Student: The target is the sugar diacid regulator from Pseudomonadota, possibly a single domain of it: MRINESSRLRVRIALGNYFIGPGSLVRSYRTARTTMAVGKQRMPGSWAYYYQDLMLPVLLGSLRSGWQADELARPLERLKAMDGNGLLLRTLNAWFLNNVQPTATAKALYIHRNTLEYRLNRISELTGLNLANFDARLLLYVGLQLDED

The starting binder is this nanobody: QVQLVESGGGLVQAGGSLRLSCAASGNTYSIQSMGWYRQTPGSQRELVATIKGIFSDDAGNTNYVDSVKGRFTISGDNAKNTVYLQMSSLKPEDTAVYYCNLVFRAVGRPEPSDYWGQGTQVTVSS

Predicted complex (target, then binder):
């Protein structure tokens, strides 16, 4: 119940189109609650949250307490263990935020391209993942998504 | 989530010095920039100094409001996720509540978020 205008707005949108058939109501309600929780965490300046905008973190939420999340977190844990000052993690975060584009990433971090290349190679070595490979990038990206509290 | 704790404020005579500290905890690898703002009662919160790129190997990119240039220095300690504001040649007009600010930019968030400390009082007596 509802002093929370964000929950009310999402439920109203969902009611128009998603409550058809047996079982769909429970699924829609659980999805709306998870969307609310994720939205409050990730968009604290907003008061309306839509599942379509937050689909990935909402769906990944079902994994957070299982062995699957532990396995997805393992490469990032290896990186964290050897990244005492957090420099490589900051580099990885910036790299994805700049669409894995080296020039934009180096500019955003205020470093030279050569320094960025060195750090990306170190990240590859420490995680055991080839960063030129899309599946490897995806695993690291999902790990970062799950690490976002 | 990230949290900020300021410290180092207090009462000091004009011409004196203070060093403010702001320690960040939580998801610190998503910090894009940190800075200091100050506010007196009834006034808008004013930027004092910012530092970007503080947690890289290279020196950060600093910026200061004109009224503190040459007197205040912002710096960082990557190992402690902490930024400092060294204030020298303090004047009575520097009296304010000083707030640490953090701009948070993480994978999976559509927009940057601001985080603020609770504030630390600096009082400069004549």
């Amino acid at each position: 119940m509802r002093i929370n205008e964000s929950s009310r707005l999402r439920v109203r949108i969902a009611l128009g189109n998603y409550f058809i058939g047996p079982g769909s109501l429970v699924r829609s309600y659980r999805t709306a609650r998870t969307t609310m929780a994720v939205g409050k965490q990730r968009m604290p300046g907003s008061w309306a949250y839509y599942y379509q905008d937050l689909m990935l973190p909402v769906l990944l939420g079902s994994l957070r307490s299982g062995w699957q999340a532990d396995e997805l977190a393992r490469p990032l844990e290896r990186l964290k263990a050897m990244d005492g000052n957090g420099l490589l993690l900051r580099t990885l975060n910036a790299w994805f935020l700049n669409n894995v584009q080296p020039t934009a990433t180096a500019k955003a971090l205020y470093i030279h391209r050569n320094t960025l290349e060195y750090r990306l190679n170190r990240i590859s070595e420490l995680t055991g993942l080839n960063l030129a490979n899309f599946d490897a990038r995806l695993l690291l990206y999902v790990g970062l998504q799950l690490d976002e509290d | 989530q990230v949290q900020l704790v300021e410290s180092g404020g207090g009462l000091v005579q004009a011409g004196g010095s203070l060093r403010l500290s702001c320690a960040a905890s939580g998801n610190t690898y998503s910090i894009q920039s940190m800075g200091w703002y100050r506010q007196t009662p009834g006034s808008q919160r004013e930027l004092v100094a910012t530092i970007k790129g503080i947690f890289s190997d290279d020196a950060g990119n600093t910026n200061y409001v004109d009224s503190v240039k040459g007197r205040f220095t912002i710096s960082g300690d990557n190992a402690k996720n902490t930024v400092y504001l060294q204030m020298s040649s303090l004047k009575p007009e520097d009296t304010a509540v000083y707030y640490c600010n953090l701009v948070f930019r993480a994978v999976g968030r559509p927009e940057p978020s601001d985080y603020w400390g609770q504030g630390t009082q600096v009082t400069v007596s004549s």

Where does it sit?

Tutor: Its CDR1 loop lies near target Arg90 and Asn93, CDR2 near target Tyr110, and CDR3 across target Arg42, Leu97 and Leu144. Numbering is sequential along each chain, with no antibody scheme. All structures and verdicts here come from computed predictions, not from measurements of binding.

Student: How does Y29S + D57P + A106F compare with the start, our incumbent?

Tutor: Binder Tyr29 rests against target Leu89, Arg90, Asn93 and Leu144 and hydrogen-bonds to Asp147. Binder Asp57 forms a salt bridge with target Arg119, and Ala106 grazes target Leu97. The design is far less likely to bind, by the model, and has no reliable pose. Losing the large tyrosine ring is a plausible cause, though not an isolated one.

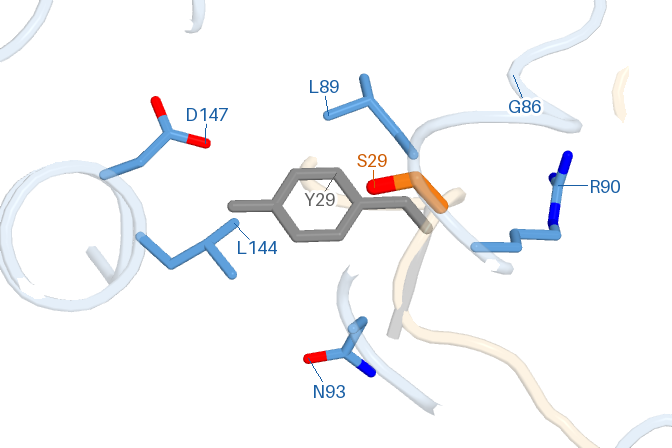
Y29S is overlaid on the earlier pose near target Leu89 and Asp147, with the old side chain gray, the new orange and target residues blue. These views use one predicted model apiece and draw its polar contacts as dashes; the text counts only contacts that most of the models share.

Student: What about Y29Q + G53M?

Tutor: This replaces the same tyrosine, plus Gly53, which brushes target Leu109 and Tyr110. It is a much poorer predicted binder, with no settled placement. Glutamine can hydrogen-bond but lacks the ring's packing surface, and methionine may crowd CDR2.

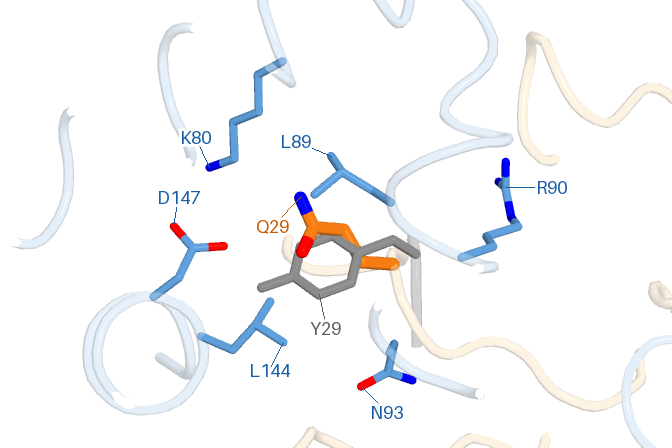
Y29Q is overlaid near target Arg90, Leu144 and Asp147.

Student: And T28I + S30R + R109Y?

Tutor: Thr28's backbone hydrogen-bonds to target Arg90, and Ser30 grazes target Asn93. Arg109 lies against target Arg42, bonds to Gln41's backbone and pairs with Glu148. The combination is predicted to be very harmful. With no dependable pose, the lost charge pair and added bulk are only suspects.

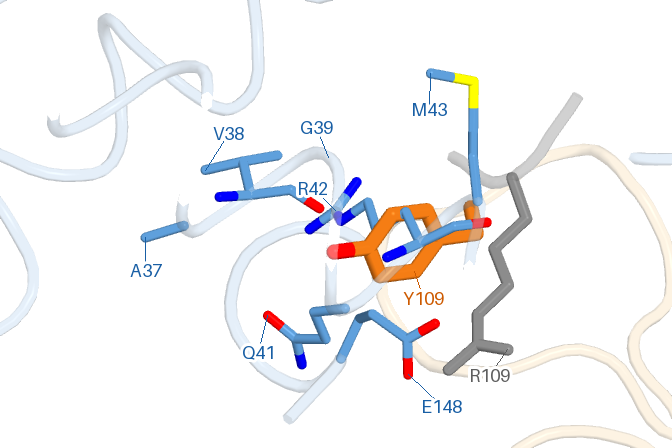
R109Y is overlaid near target Gln41, Arg42 and Glu148.

Student: What does N27D + S30L + D58T do?

Tutor: All three original residues make only light contact: Asn27 with target Glu148, Ser30 with target Asn93, and Asp58 with target Tyr110 through His112. Predicted binding falls sharply, and the placement becomes uncertain. Such faint contacts don't explain the drop.

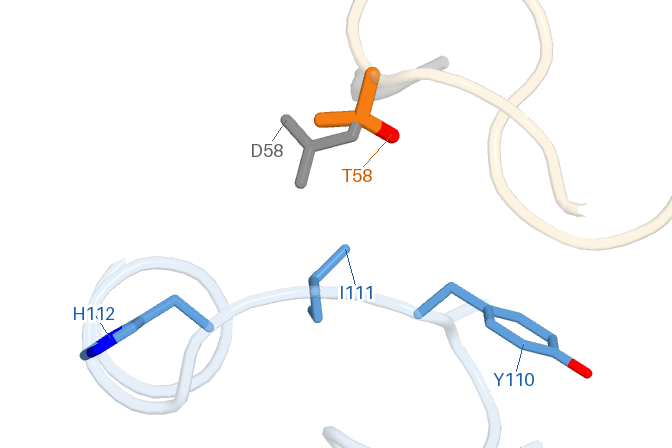
D58T is overlaid near target Tyr110, Ile111 and His112.

Student: How about D57P + R109T?

Tutor: These remove the salt bridges to target Arg119 and Glu148, respectively. The design is a better predicted binder and becomes the incumbent. Pro57 makes no lasting contact, while Thr109 nestles against target Arg42, Met43 and Leu54. Binder Asn27 now meets target Asp149, Phe104 meets target Pro44, and the backbone bond to target Arg42 passes from binder Gly108 to Val107. A compact, neutral threonine may suit this partly hydrophobic patch better than one arginine beside another, but proline could contribute by shaping CDR2.

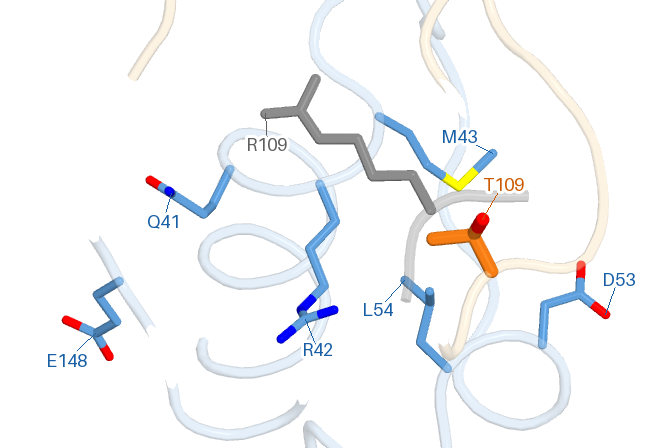
R109T is shown with target Arg42, Met43, Leu54 and Glu148.

Student: Building on that, what happens with F104K + A106F + G108F?

Tutor: Phe104 has that contact with target Pro44, Ala106 skims target Arg42, Asn93 and Leu97, and Gly108 skims target Leu54, Pro57 and Tyr141. By the model, binding is much less likely, and no clear pose emerges. A ring may not fit where glycine sits, and lysine may pack poorly on proline.

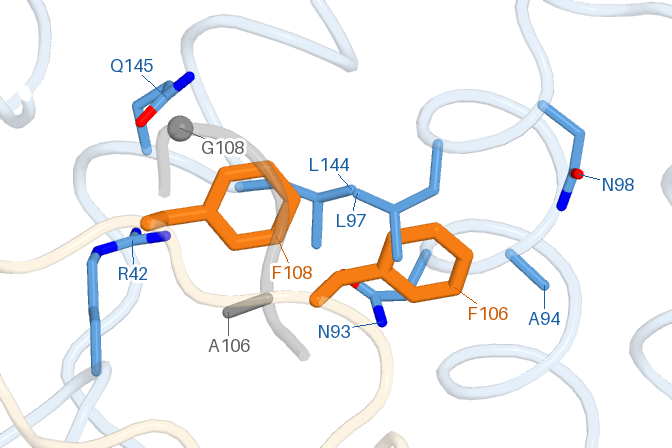
G108F and A106F are overlaid near target Arg42, Leu97 and Gln145.

Student: And G53V + V107S?

Tutor: Gly53 borders target Tyr110. Val107 sits among target Phe96, Leu97, Tyr141 and Leu144, with backbone bonds to Arg42 and Asn93. This is a far poorer predicted binder, lacking a trustworthy pose. Small, polar serine probably suits that hydrophobic cluster badly, although losing glycine's flexibility may also matter.

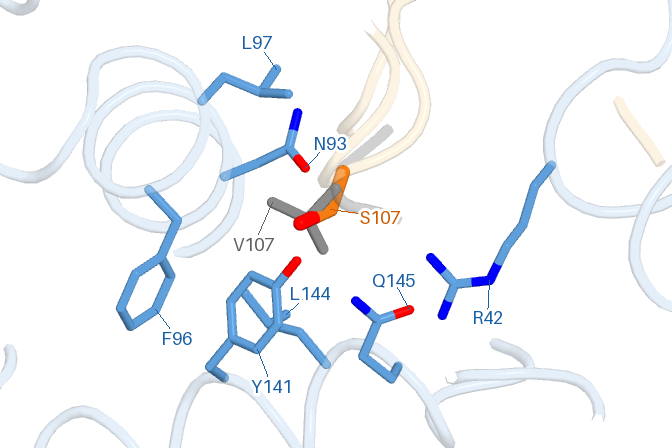
V107S is overlaid near target Phe96, Leu97, Tyr141 and Leu144.

Student: What comes of Y29R + Y115N?

Tutor: Tyr29 covers the patch around target Leu89, and Tyr115 leans on target Pro44 and Gly45. Replacing both is predicted to be severely harmful, leaving the pose unresolved. Aromatic packing is presumably lost in two places, and the costs can't be separated.

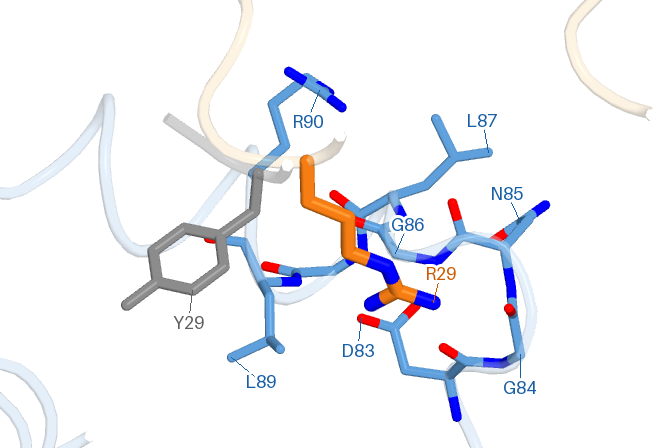
Y29R is overlaid near target Asn85, Leu89 and Arg90.

Student: How does F55H + T109S fare?

Tutor: Phe55 lies against target Arg90, and Thr109 against target Arg42, Met43 and Leu54. The pair is predicted to be harmless but no real gain, so the incumbent stays. His55 keeps the packing and adds a hydrogen bond to target Arg90, whereas Ser109 only grazes target Arg42. Binder Ser56 gains contact with target Tyr110, and binder Ser113 loses target Met43. The gains and losses may cancel.

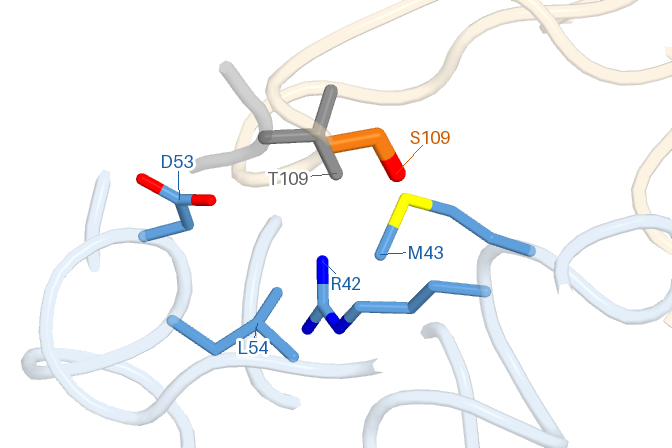
T109S is shown with target Arg42, Met43 and Leu54.

Student: What about Q32L + K52A + S113N?

Tutor: Gln32 brushes target Leu97, Lys52 rests on target Tyr110, and Ser113 on target Met43. The model makes this design far less likely to bind and cannot place it reliably. Alanine probably can't reach the ring that lysine's long chain covers, though either companion mutation could share the blame.

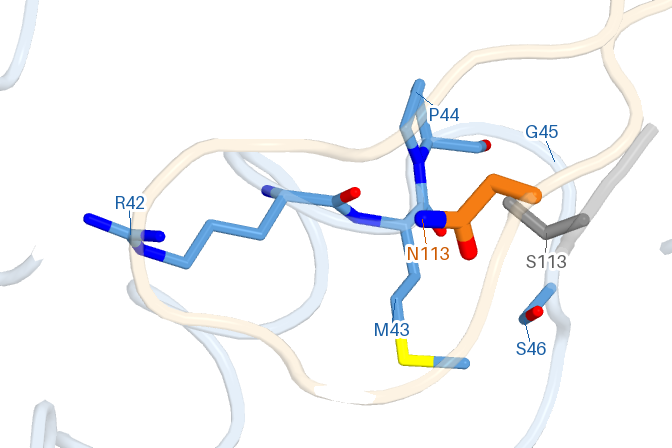
S113N is overlaid near target Arg42, Met43 and Pro44.

Student: And G26N + Y29F + F104L?

Tutor: Gly26 has no consistent contact, Tyr29 both packs and bonds to target Asp147, and Phe104 touches target Pro44. The result is a much poorer predicted binder with no firm pose. Phenylalanine keeps the ring but lacks the hydroxyl, so that hydrogen bond may matter; the other two mutations prevent certainty.

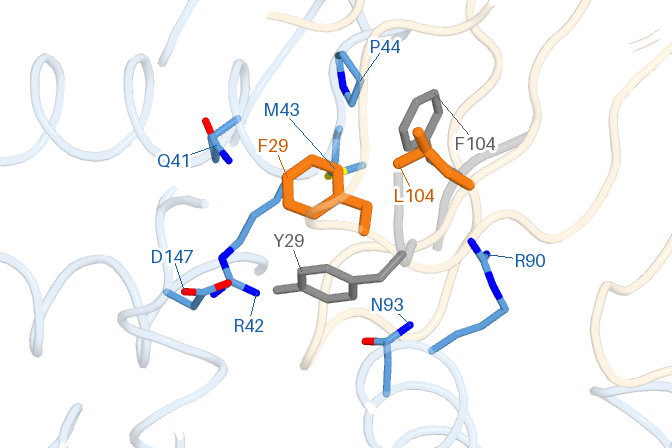
Y29F and F104L are overlaid near target Pro44, Arg90 and Asp147.

Student: What does T28S + F55L + D58R give?

Tutor: Thr28 lightly touches target Arg90, Phe55 presses against it, and Asp58 has no stable partner. Together the mutations are predicted to be very harmful, and the placement is unclear. Perhaps the arginine favors a flat ring, which phenylalanine and histidine offer and leucine doesn't. The charge reversal at binder position 58 is another candidate.

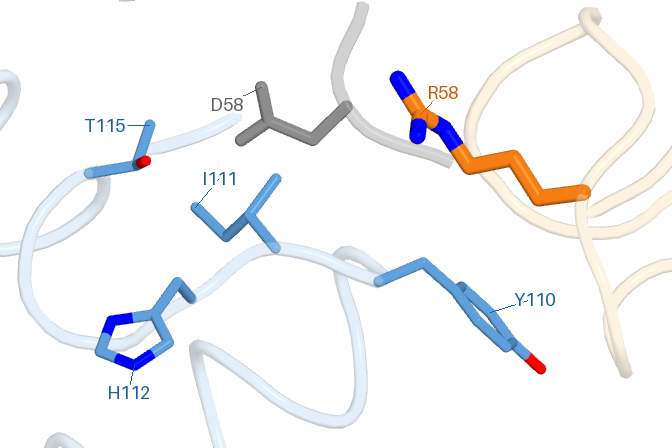
D58R is overlaid near target Tyr110, Ile111 and His112.

Student: How about K52R + D114G?

Tutor: Lys52 contacts target Tyr110, while Asp114 just reaches target Gly45 and Ser46. Modelled binding becomes far less likely, with no convincing pose. Arginine keeps the charge but has a broader tip that may fit badly, and glycine may loosen CDR3.

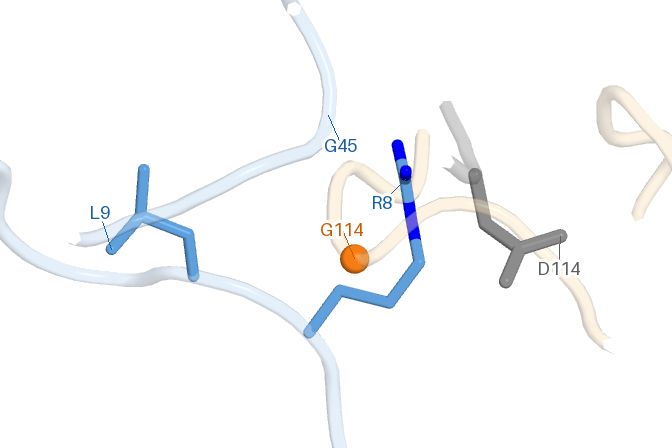
D114G is overlaid near target Arg8, Leu9 and Gly45.

Student: And D58S + R105Q + A106F?

Tutor: Asp58 lacks a steady contact. Arg105 lies on target Leu97 with a backbone bond to Asn93, and Ala106 grazes both of those and target Arg42. This set is predicted to be helpful and gives the new incumbent. Ser58 hydrogen-bonds to target Tyr110's backbone, Gln105 keeps the arginine's contacts, and Phe106 settles against target Arg42, which loses its bond to binder Val107's backbone. The new bond and ring packing may both help, but neither is isolated. Evidently A106F, present in two much poorer designs, can be accommodated.

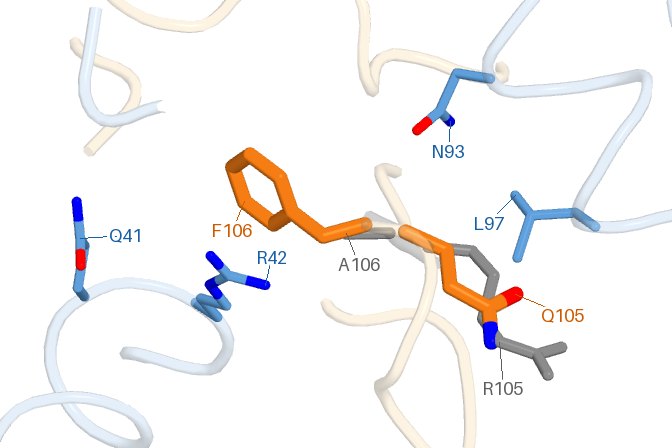
A106F and R105Q are shown with target Arg42, Asn93 and Leu97.

Student: From there, what does S58T + G108E + S113R do?

Tutor: Ser58 holds that bond to target Tyr110, Gly108 skims target Asp53, Pro57 and Tyr141, and Ser113 now only brushes target Arg42 and Met43. It is a far poorer predicted binder, without a reliable pose. Glutamate brings a negative charge near target Asp53 and, like phenylalanine before it, may simply be too large here.

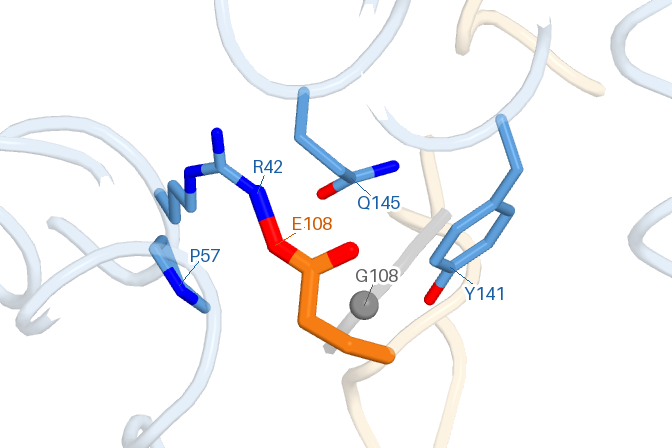
G108E is shown with target Arg42, Pro57, Tyr141 and Gln145.

Student: What about Y29S + S58D + G108F?

Tutor: Tyr29 still spans target Leu89 and Asp147, Ser58 bonds to target Tyr110, and Gly108 lies by target Tyr141. The model finds binding much less likely and settles on no pose. Both Y29S and G108F recur from poor designs, which fits lost packing at one position and crowding at the other without proving either.

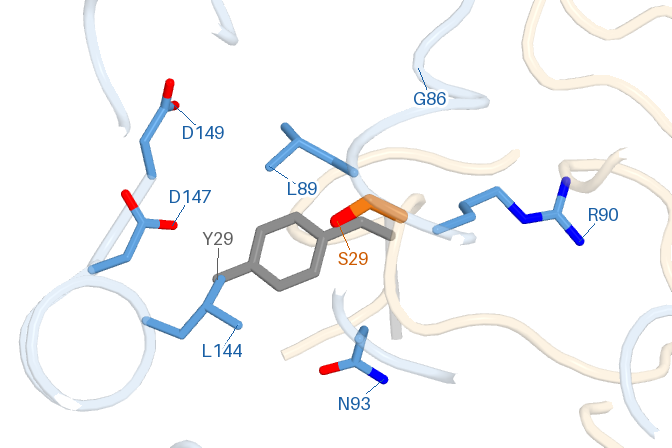
Y29S is overlaid near target Leu89, Asn93 and Asp147.

Student: And N27L + Y29V + F104N?

Tutor: Asn27 touches target Asp149, Tyr29 its usual patch, and Phe104 target Pro44. The predicted harm is large, and the pose is indeterminate. Valine is hydrophobic but short and has no hydroxyl, so it probably can't stand in for tyrosine. Losing the ring at binder position 104 may add to the cost.

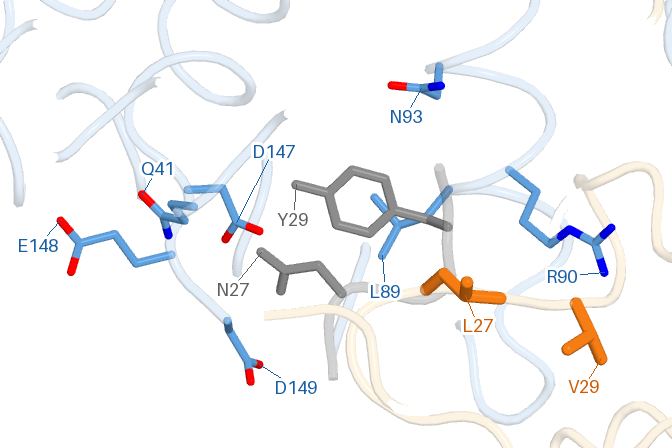
Y29V and N27L are overlaid near target Arg90, Asp147 and Asp149.

Student: How does G26D + N27D + Y29R fare?

Tutor: Gly26 grazes target Asp149, Asn27 rests on it, and Tyr29 packs around target Leu89 while bonding to Asp147. This is a poorer predicted binder, so the incumbent stays. Arg29 keeps contact with target Leu89, Asn93 and Leu144 and forms a salt bridge with Asp147, but comes close to positive Lys80. Binder Asp26 finds no steady partner, and binder Asp27 sits near target Asp147 and Asp149. Repulsion between like charges may outweigh the new bridge. Binder Val107 also loses its contacts with target Phe96 and Gln145, while regaining its bond to Arg42.

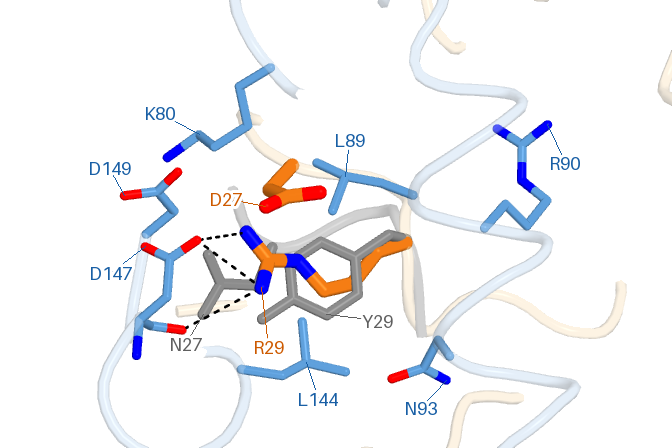
Y29R and N27D are shown with target Lys80, Asp147 and Asp149.

Student: Which design is best overall?

Tutor: The one carrying D57P + D58S + R105Q + A106F + R109T. It is a far better predicted binder than the start, though its modelled interface is only moderately confident. Its sequence is: QVQLVESGGGLVQAGGSLRLSCAASGNTYSIQSMGWYRQTPGSQRELVATIKGIFSPSAGNTNYVDSVKGRFTISGDNAKNTVYLQMSSLKPEDTAVYYCNLVFQFVGTPEPSDYWGQGTQVTVSS

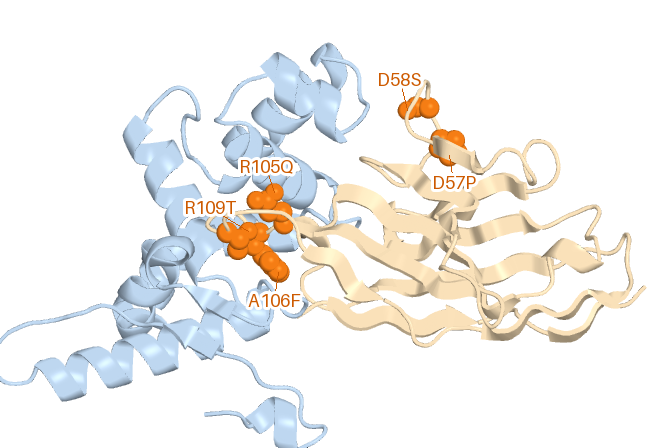
The final complex shows the target in pale blue, the binder in pale orange and the side chains that differ from the start as orange spheres.

Student: So what does this target want from a binder?

Tutor: Every design changes several residues, so single-position lessons are inferences. The predictions favor keeping binder Tyr29, with a ring for target Leu89, Arg90, Asn93 and Leu144 and a hydroxyl for Asp147; every design replacing it fares worse. They also favor hydrophobic Val107 against target Phe96, Leu97 and Tyr141, with tiny Gly108 next to it in the binder.

Elsewhere in CDR3, they favor Phe104 on target Pro44, Phe106 on target Arg42, and compact, neutral Thr109 by target Met43 and Leu54. In CDR2, they favor a flat ring at position 55 against target Arg90, with binder Lys52 and Ser58 engaging target Tyr110.

They disfavor stripping away those rings, making binder position 107 polar, enlarging binder Gly53 or Gly108, and placing acidic residues near target Asp147 and Asp149. The two starting salt bridges appear dispensable: in these predictions, close packing seems to count for more than charge pairing.